Researcher: The target is a PD-(D/E)XK nuclease family protein from Alistipes: MPVHETFSRWIDDTIRLQEQRKRTEQAERHRRLRAFNAFIDELVPLYEAHRDEFYKTRIAGFVEKHPYLNNAGILDVIGKACHETYHSKLLEHAWACTPEGRMRLARFIGSLPDIPDRERFLANIARDRYEVETEHVCRRWNKDAFHDKRIDLLIRGNGWQIVIENKIYSEVATIKRHTQLDNYRRYVEKTMPDDYDRTLFILLSHRDNSAYCGDCWRYADYSHVFNSLIASPTDPIIENYLATLFRLLSPDWETPDSQQGRMLSSLKRFYRKNILKLQSYE

The starting minibinder is: GKEERKEKIIKEIDEVLDEVGRYLHELEKLKQWYQNLKEDAANDGDDEENKRERKLARKFIREVIKKILKALFRIYKLYLQIEKINNE

Predicted starting complex, target first:
Amino acid sequence: MPVHETFSRWIDDTIRLQEQRKRTEQAERHRRLRAFNAFIDELVPLYEAHRDEFYKTRIAGFVEKHPYLNNAGILDVIGKACHETYHSKLLEHAWACTPEGRMRLARFIGSLPDIPDRERFLANIARDRYEVETEHVCRRWNKDAFHDKRIDLLIRGNGWQIVIENKIYSEVATIKRHTQLDNYRRYVEKTMPDDYDRTLFILLSHRDNSAYCGDCWRYADYSHVFNSLIASPTDPIIENYLATLFRLLSPDWETPDSQQGRMLSSLKRFYRKNILKLQSYE
Amino acid sequence: GKEERKEKIIKEIDEVLDEVGRYLHELEKLKQWYQNLKEDAANDGDDEENKRERKLARKFIREVIKKILKALFRIYKLYLQIEKINNE
């Protein structure tokens, strides 16, 4: 009997110690959470002051020269600033076959590195009639190749063309063993064989997709678009689009409002749910 | 000395704050892109390309949130180092 009582007490003491350890670990976890949450509350105004100083010293002067960059962009207002199709439609306007559109398109093409036959394309843009088509449907060149795929921008002149794939945040897709880019190149080769050797292929992407270009596609980013448009004749539509592009290209510097402070504050709840994962990043 | 060590830490904090700014901007834009994909699915039908892109957008959002939290934790540790120097 004394042995059984001693053993039972030992078991009870062991259980009590384990529960105390759990309570101590939970208390420390809560203490660390409170300390981190208090840190976030102190950080928000410091972050906002840092952003304000950056804007004053590096951005404000440029915006003073181009005050329309402070305007709300129409794409931002309707929530479409990251939607590829809307960018294609605005570029269709910007690069239309008008005296001003020719200048915008020529400045864009002229700004790109490694363009084959650059001088020929620039001469064609300046002197030839061309059309800009968005969402050109790639139909019926092969039963197995494409069903309802669309080239984002197709610029066609007499015996020359420019094919542009437009990406904001999406990745170049692989469809039936071929990349999207290779499939568009094959489409042009098969359905427009007389123009294929006079076709310029451009991947225009905000997200870095340059690895997908290979030998055929030339890479452009939206800084090339922004820089060429702002240096060219404008109109109210172009000025408004430049405001959208400025926000797309400038990491939160032009918007030092409370929205980013609210995002930082909301991470306090996310940290609570993910505290163990965050500790693994030490 | 003491002021030189703190200046070095403050410079690193500023660099990490710049990273946080870039990640917050990316997060905001990725959430807009995700919302656009949801609207497209509702309006034009939820095809396999849209499903794949929504999955990709959620992945990018999760990755950016992790980067933000890691950067914030790094600033927190740097802040504690400054407090330690101040108490020397």

Modeller: Every structure and outcome here is predicted; none is measured.

Researcher: Binder Lys29 forms a salt bridge with target Asp76 and, like Leu30, touches target Tyr169. Binder Glu39 pairs with target Lys80. Do K29H, L30I and E39I sacrifice predicted binding strength?

Modeller: Yes, a great deal. The Tyr169 contacts persist, but both salt bridges vanish, probably because mostly neutral histidine and nonpolar isoleucine cannot replace charged partners.

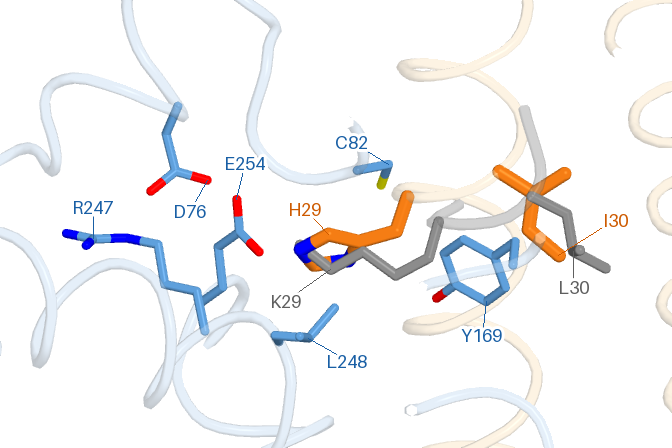
K29H and L30I near target Asp76 and Tyr169, with old side chains gray, new ones orange and target residues blue. Throughout, dashed lines are the polar contacts of just the one model drawn; the text counts only contacts that most of the models share.

Researcher: Binder Val20 grazes target Tyr47, Lys29 pairs with target Asp76, and Phe60 rests against target Arg207. With V20F, K29R and F60H, would the complex be more or less stable?

Modeller: Less stable, as modelled. Yet Phe20 gains hydrophobic contacts, Arg29 keeps the salt bridge and His60 hydrogen-bonds to Arg207. Packing lost by binder Leu69 and Leu72 may contribute.

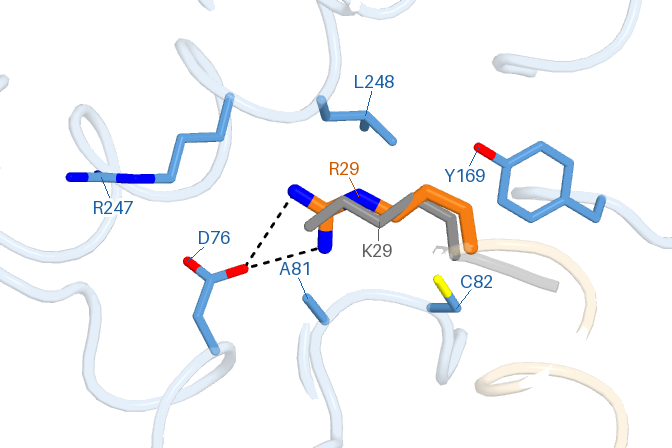
K29R beside target Asp76, Cys82 and Tyr169.

Researcher: Binder Lys29 and Leu30 meet target Tyr169, and Tyr76 meets target Phe39. Does binding survive K29Y, L30F and Y76H intact?

Modeller: No, it is predicted to weaken sharply. The binder cannot be placed reliably, so its contacts are unknown. Removing Lys29's charge is one plausible cause.

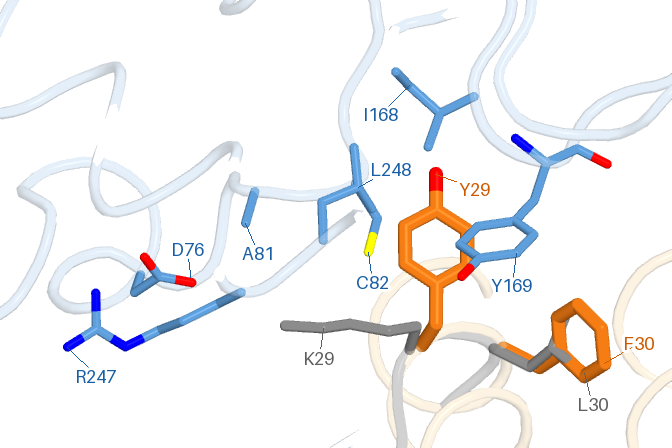
K29Y and L30F, laid onto the earlier pose, near target Asp76 and Tyr169.

Researcher: Binder Arg22, Glu39 and Ile65 contact target Pro251, Lys80 and Phe270, respectively. How do R22H, E39Q and I65L affect the bound state?

Modeller: The modelled bound state is strongly destabilised. His22 and Leu65 keep those partners, but neutral Gln39 only brushes Lys80, suggesting that the salt bridge matters.

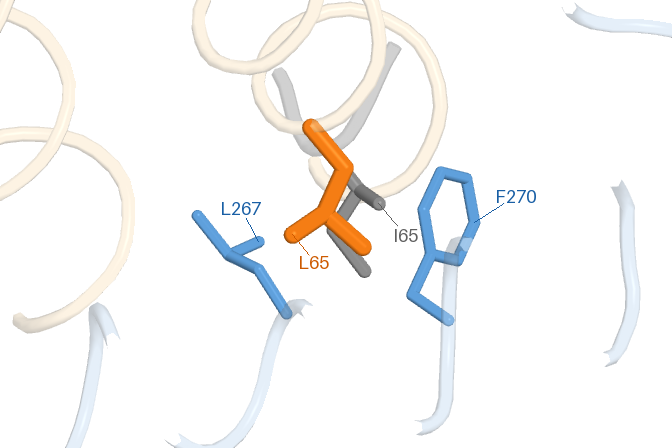
I65L beside target Leu267 and Phe270.

Researcher: Binder Asp14 touches target His50, Leu24 lies against target Tyr47 and Met263, and Trp33 covers target Tyr169. Does the D14N, L24H, W33Q variant outperform the current lead?

Modeller: No, it is predicted to underperform badly. The pose shifts: His24 leaves Tyr47, Gln33 gives up Tyr169 while hydrogen-bonding to target Ser170, and binder Glu39 loses its salt bridge. Polar replacements probably suit these packing sites poorly.

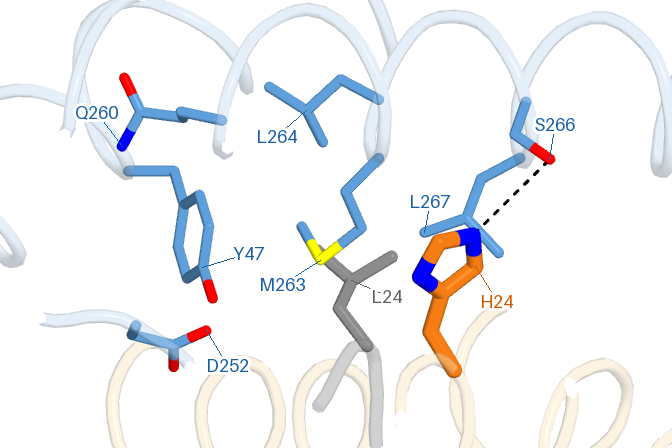
L24H among target Tyr47, Met263 and Leu267.

Researcher: Binder Val20 skims target Tyr47, Glu28 skims target Gln259, and Leu72 contacts target Ile40 and Leu264. Would I regret ordering V20F, E28D and L72V?

Modeller: No, predicted binding improves, and this becomes the current lead. Phe20 settles against target Leu43 and Tyr47, Val72 meets target Phe39, Ile40 and Leu43, and Asp28 stays peripheral. V20F also appeared in a losing step, so the smaller Val72 may help accommodate the ring, though neither mutation is isolated.

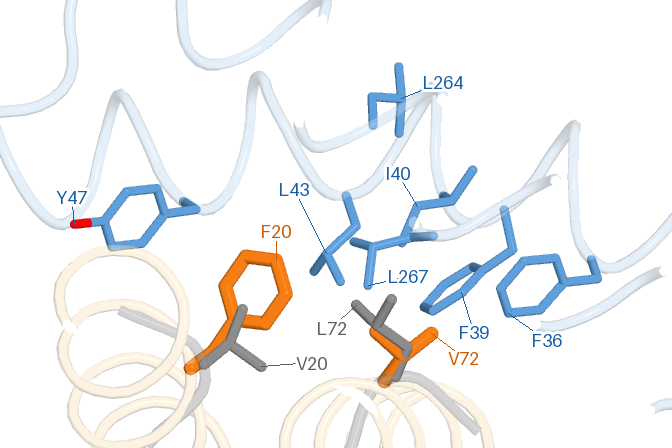
L72V and V20F near target Phe39, Leu43 and Tyr47.

Researcher: Binder Arg22 now grazes target Pro251, while Leu56 and Lys66 touch target Glu171 and Phe270, respectively. Do R22Y, L56Y and K66Q sacrifice binding strength?

Modeller: No, computed strength is roughly preserved, and the lead stays. Tyr22 engages Pro251 more fully, Tyr56 nearly leaves Glu171, and Gln66 keeps Phe270. Small gains and losses may cancel.

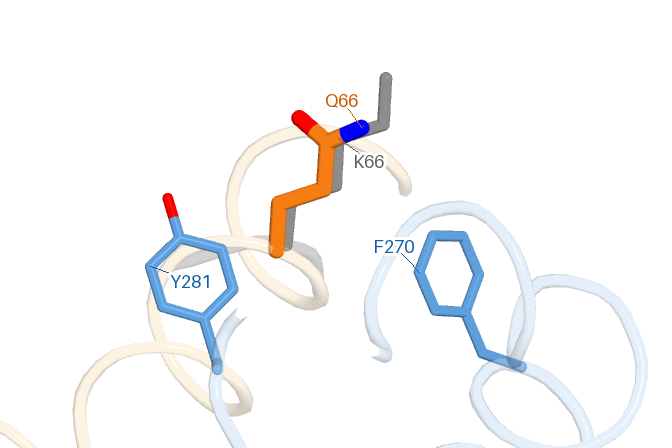
K66Q near target Phe270 and Tyr281.

Researcher: Binder Leu17 and Phe20 share target Tyr47, and Tyr76 touches target Phe39. Would L17Y, F20Y and Y76H make the complex more or less stable?

Modeller: Far less stable in the prediction, with no dependable binding arrangement. Added bulk and hydroxyl groups may fit this hydrophobic patch poorly, but there are no contacts to confirm that.

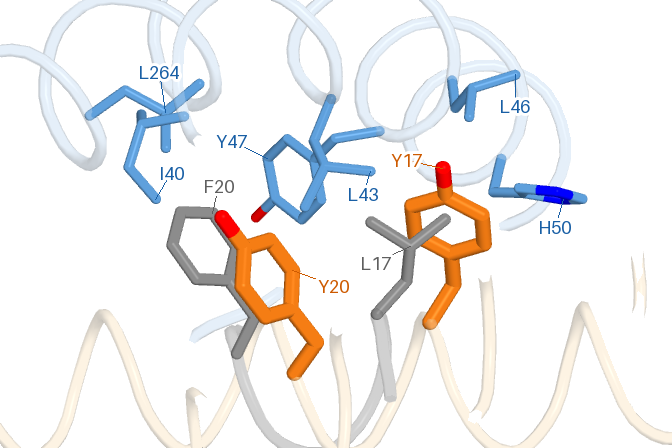
L17Y and F20Y near target Leu43, Tyr47 and His50.

Researcher: Binder His25 hydrogen-bonds to the backbone of target Arg247 and Leu248, Glu26 pairs with target Arg207, and Leu30 touches target Tyr169. Does binding survive H25Y, E26L and L30S intact?

Modeller: No, predicted binding weakens. Tyr25 keeps only the Arg247 hydrogen bond, Leu26 trades its salt bridge for Tyr169, and Ser30 has no lasting contact. The new packing apparently cannot repay those losses.

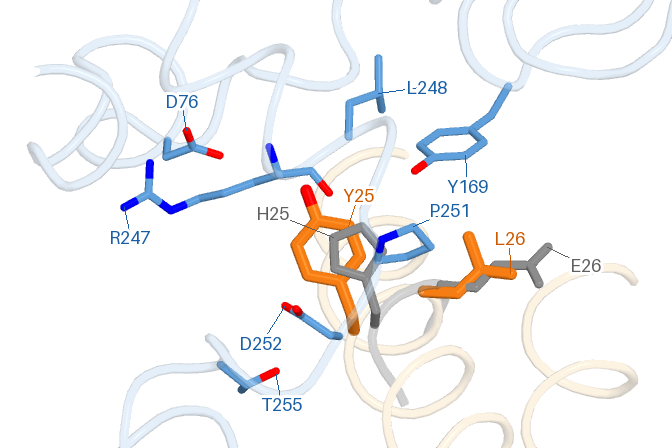
H25Y and E26L near target Tyr169, Arg247 and Leu248.

Researcher: Binder Asp28 brushes target Gln259, Leu56 touches target Glu171, and Phe73 nestles among target Phe36, Tyr271 and Tyr281. How would you characterise the impact of D28K, L56N and F73Q?

Modeller: The modelled bound state is essentially unaltered, so they are not kept. Asn56 disengages and Gln73 retains only Tyr271, but a salt bridge from Lys28 to target Glu254 may compensate.

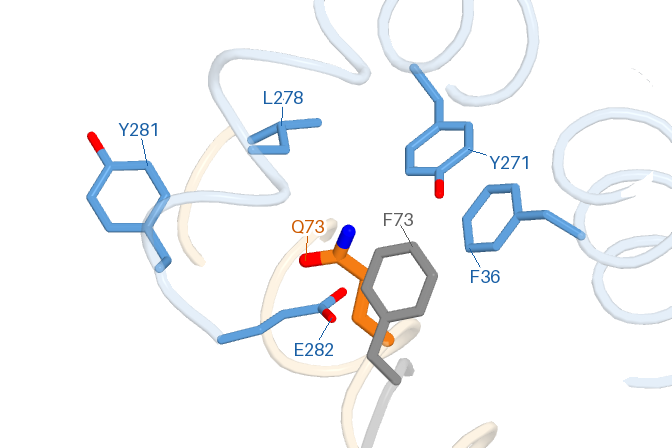
F73Q among target Phe36, Tyr271 and Tyr281.

Researcher: Binder Lys29 pairs with target Asp76, Trp33 covers target Tyr169, and Lys70 touches target Tyr281. Is it correct that K29A, W33M and K70V together outperform the current lead?

Modeller: Incorrect; predicted binding is much worse. Ala29 cannot form the salt bridge, Met33 moves to target Cys82, and Val70 scarcely reaches Tyr281. Binder Glu39 also loses its pairing, so weakened charge complementarity is a likely contributor.

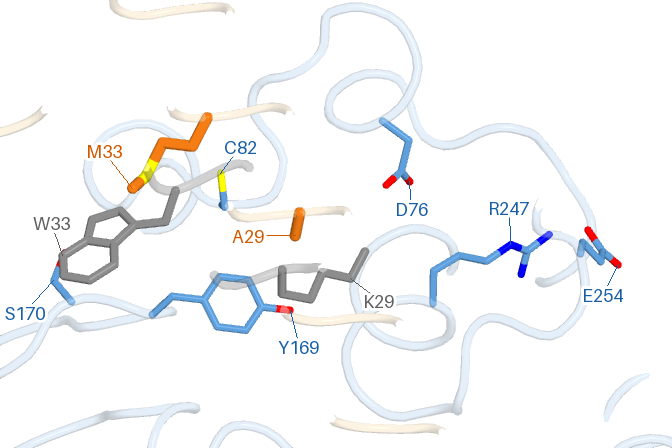
K29A and W33M near target Asp76, Cys82 and Tyr169.

Researcher: Binder Leu17 contacts target Leu46, Tyr47 and His50, Arg22 skims target Pro251, and Leu56 meets target Glu171. Would I regret ordering L17V, R22E and L56I?

Modeller: Probably; expected binding falls steeply. Val17 keeps its partners, Glu22 and Ile56 make only glancing contact, and binder His25 loses a backbone hydrogen bond. These modest changes do not explain so large a drop.

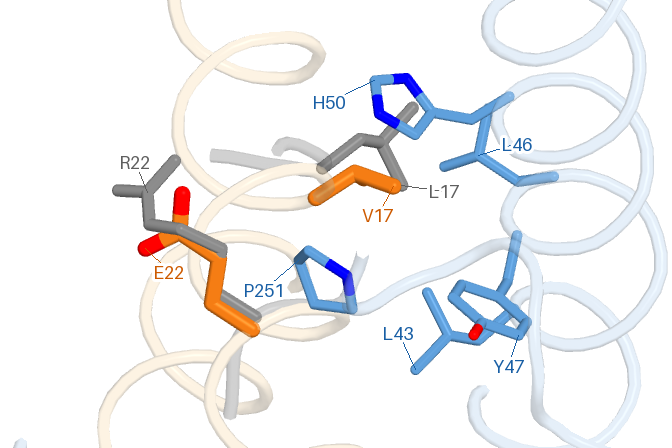
L17V and R22E near target Tyr47, His50 and Pro251.

Researcher: Binder Ile13 has no lasting contact, Asp14 touches target His50, and Tyr76 touches target Phe39. Do I13A, D14F and Y76E sacrifice binding strength?

Modeller: No, predicted strength improves, making this the current lead. In a shifted pose, Ala13 meets target Leu43, and Phe14 spreads across target Leu43, Leu46, Tyr47 and His50. Glu76 forms a salt bridge with target Arg32 and a hydrogen bond with target Tyr271. Both hydrophobic burial and polar pairing plausibly help.

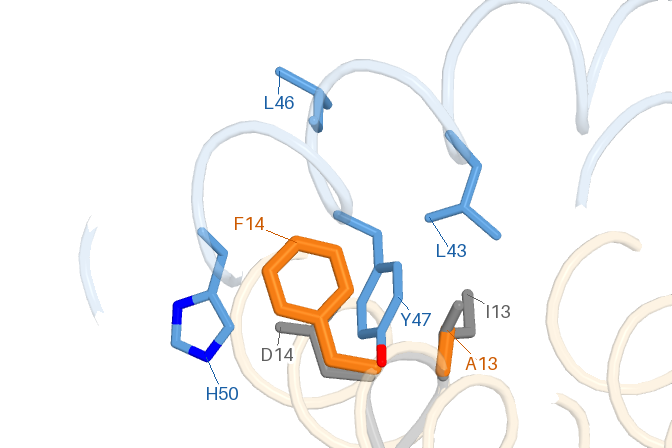
D14F and I13A near target Leu43 and His50, with the old binder laid onto the new pose.

Researcher: Binder Phe14 covers that patch, Leu27 grazes target Phe270, and Asp40 hydrogen-bonds to target His83. With F14Q, L27A and D40E, is the complex more or less stable?

Modeller: Less stable, by prediction. Gln14 hydrogen-bonds to the backbone of target Leu46 but abandons Leu43, Ala27 disengages, and Glu40 keeps His83. Reduced hydrophobic coverage is the likely cost.

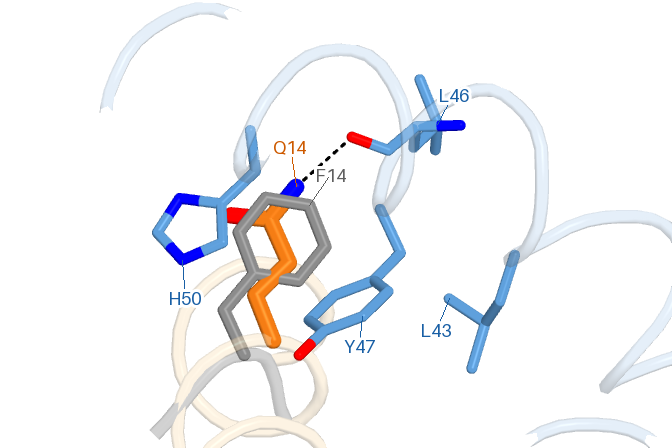
F14Q beside target Leu43, Leu46, Tyr47 and His50.

Researcher: With Phe14 still on that patch, binder Glu39 pairs with target Lys80, and Leu56 touches target Ser170 and Glu171. Does binding survive F14S, E39K and L56F intact?

Modeller: No, modelled binding weakens greatly. Phe56 retains Glu171, but Ser14 hardly reaches target Tyr47, and Lys39 sits near the positive Lys80. Lost packing and repulsion probably compound each other.

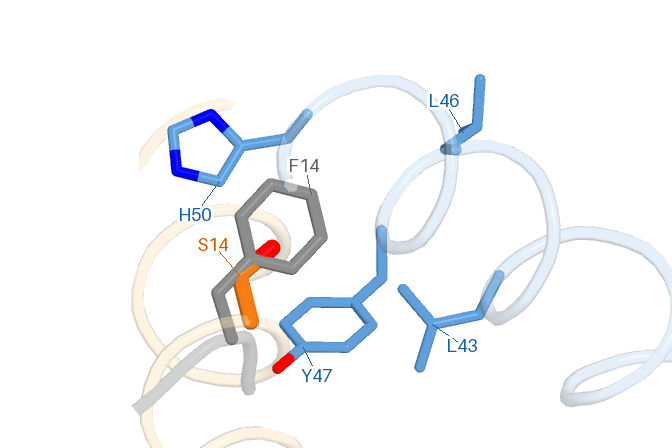
F14S beside target Leu43, Leu46, Tyr47 and His50.

Researcher: Which design is best overall?

Modeller: The one carrying I13A, D14F, V20F, E28D, L72V and Y76E. It is predicted to bind far better than the start, with a confidently modelled interface: GKEERKEKIIKEAFEVLDEFGRYLHELDKLKQWYQNLKEDAANDGDDEENKRERKLARKFIREVIKKILKAVFRIEKLYLQIEKINNE

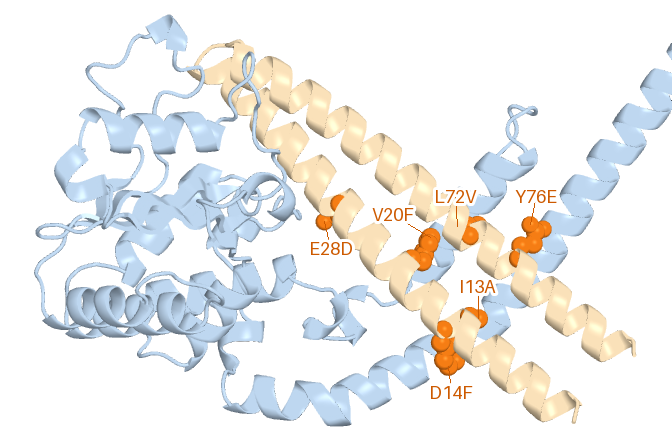
The final complex, with the target pale blue, the binder pale orange and side chains that differ from the start as orange spheres.

Researcher: What does this target want from a binder?

Modeller: The predictions favor hydrophobic coverage of the target's helices: binder Phe14 and Leu17 over target Leu43 and Tyr47, binder Phe20 against target Met263 and Leu267, and a compact Val72 beside target Phe36. They also favor matched charges, with binder Lys29, Glu39, Glu26 and Glu76 facing target Asp76, Lys80, Arg207 and Arg32, respectively. Binder His25 supplies hydrogen bonds to the target's backbone, while Leu30 and Trp33 cover target Tyr169.

Because the mutations came in groups, each preference is an inference. Still, the predictions argue against removing the charge at binder positions 29 or 39, or putting polar side chains at 14, 24 or 33. Positions 28, 66 and 73 appear more tolerant.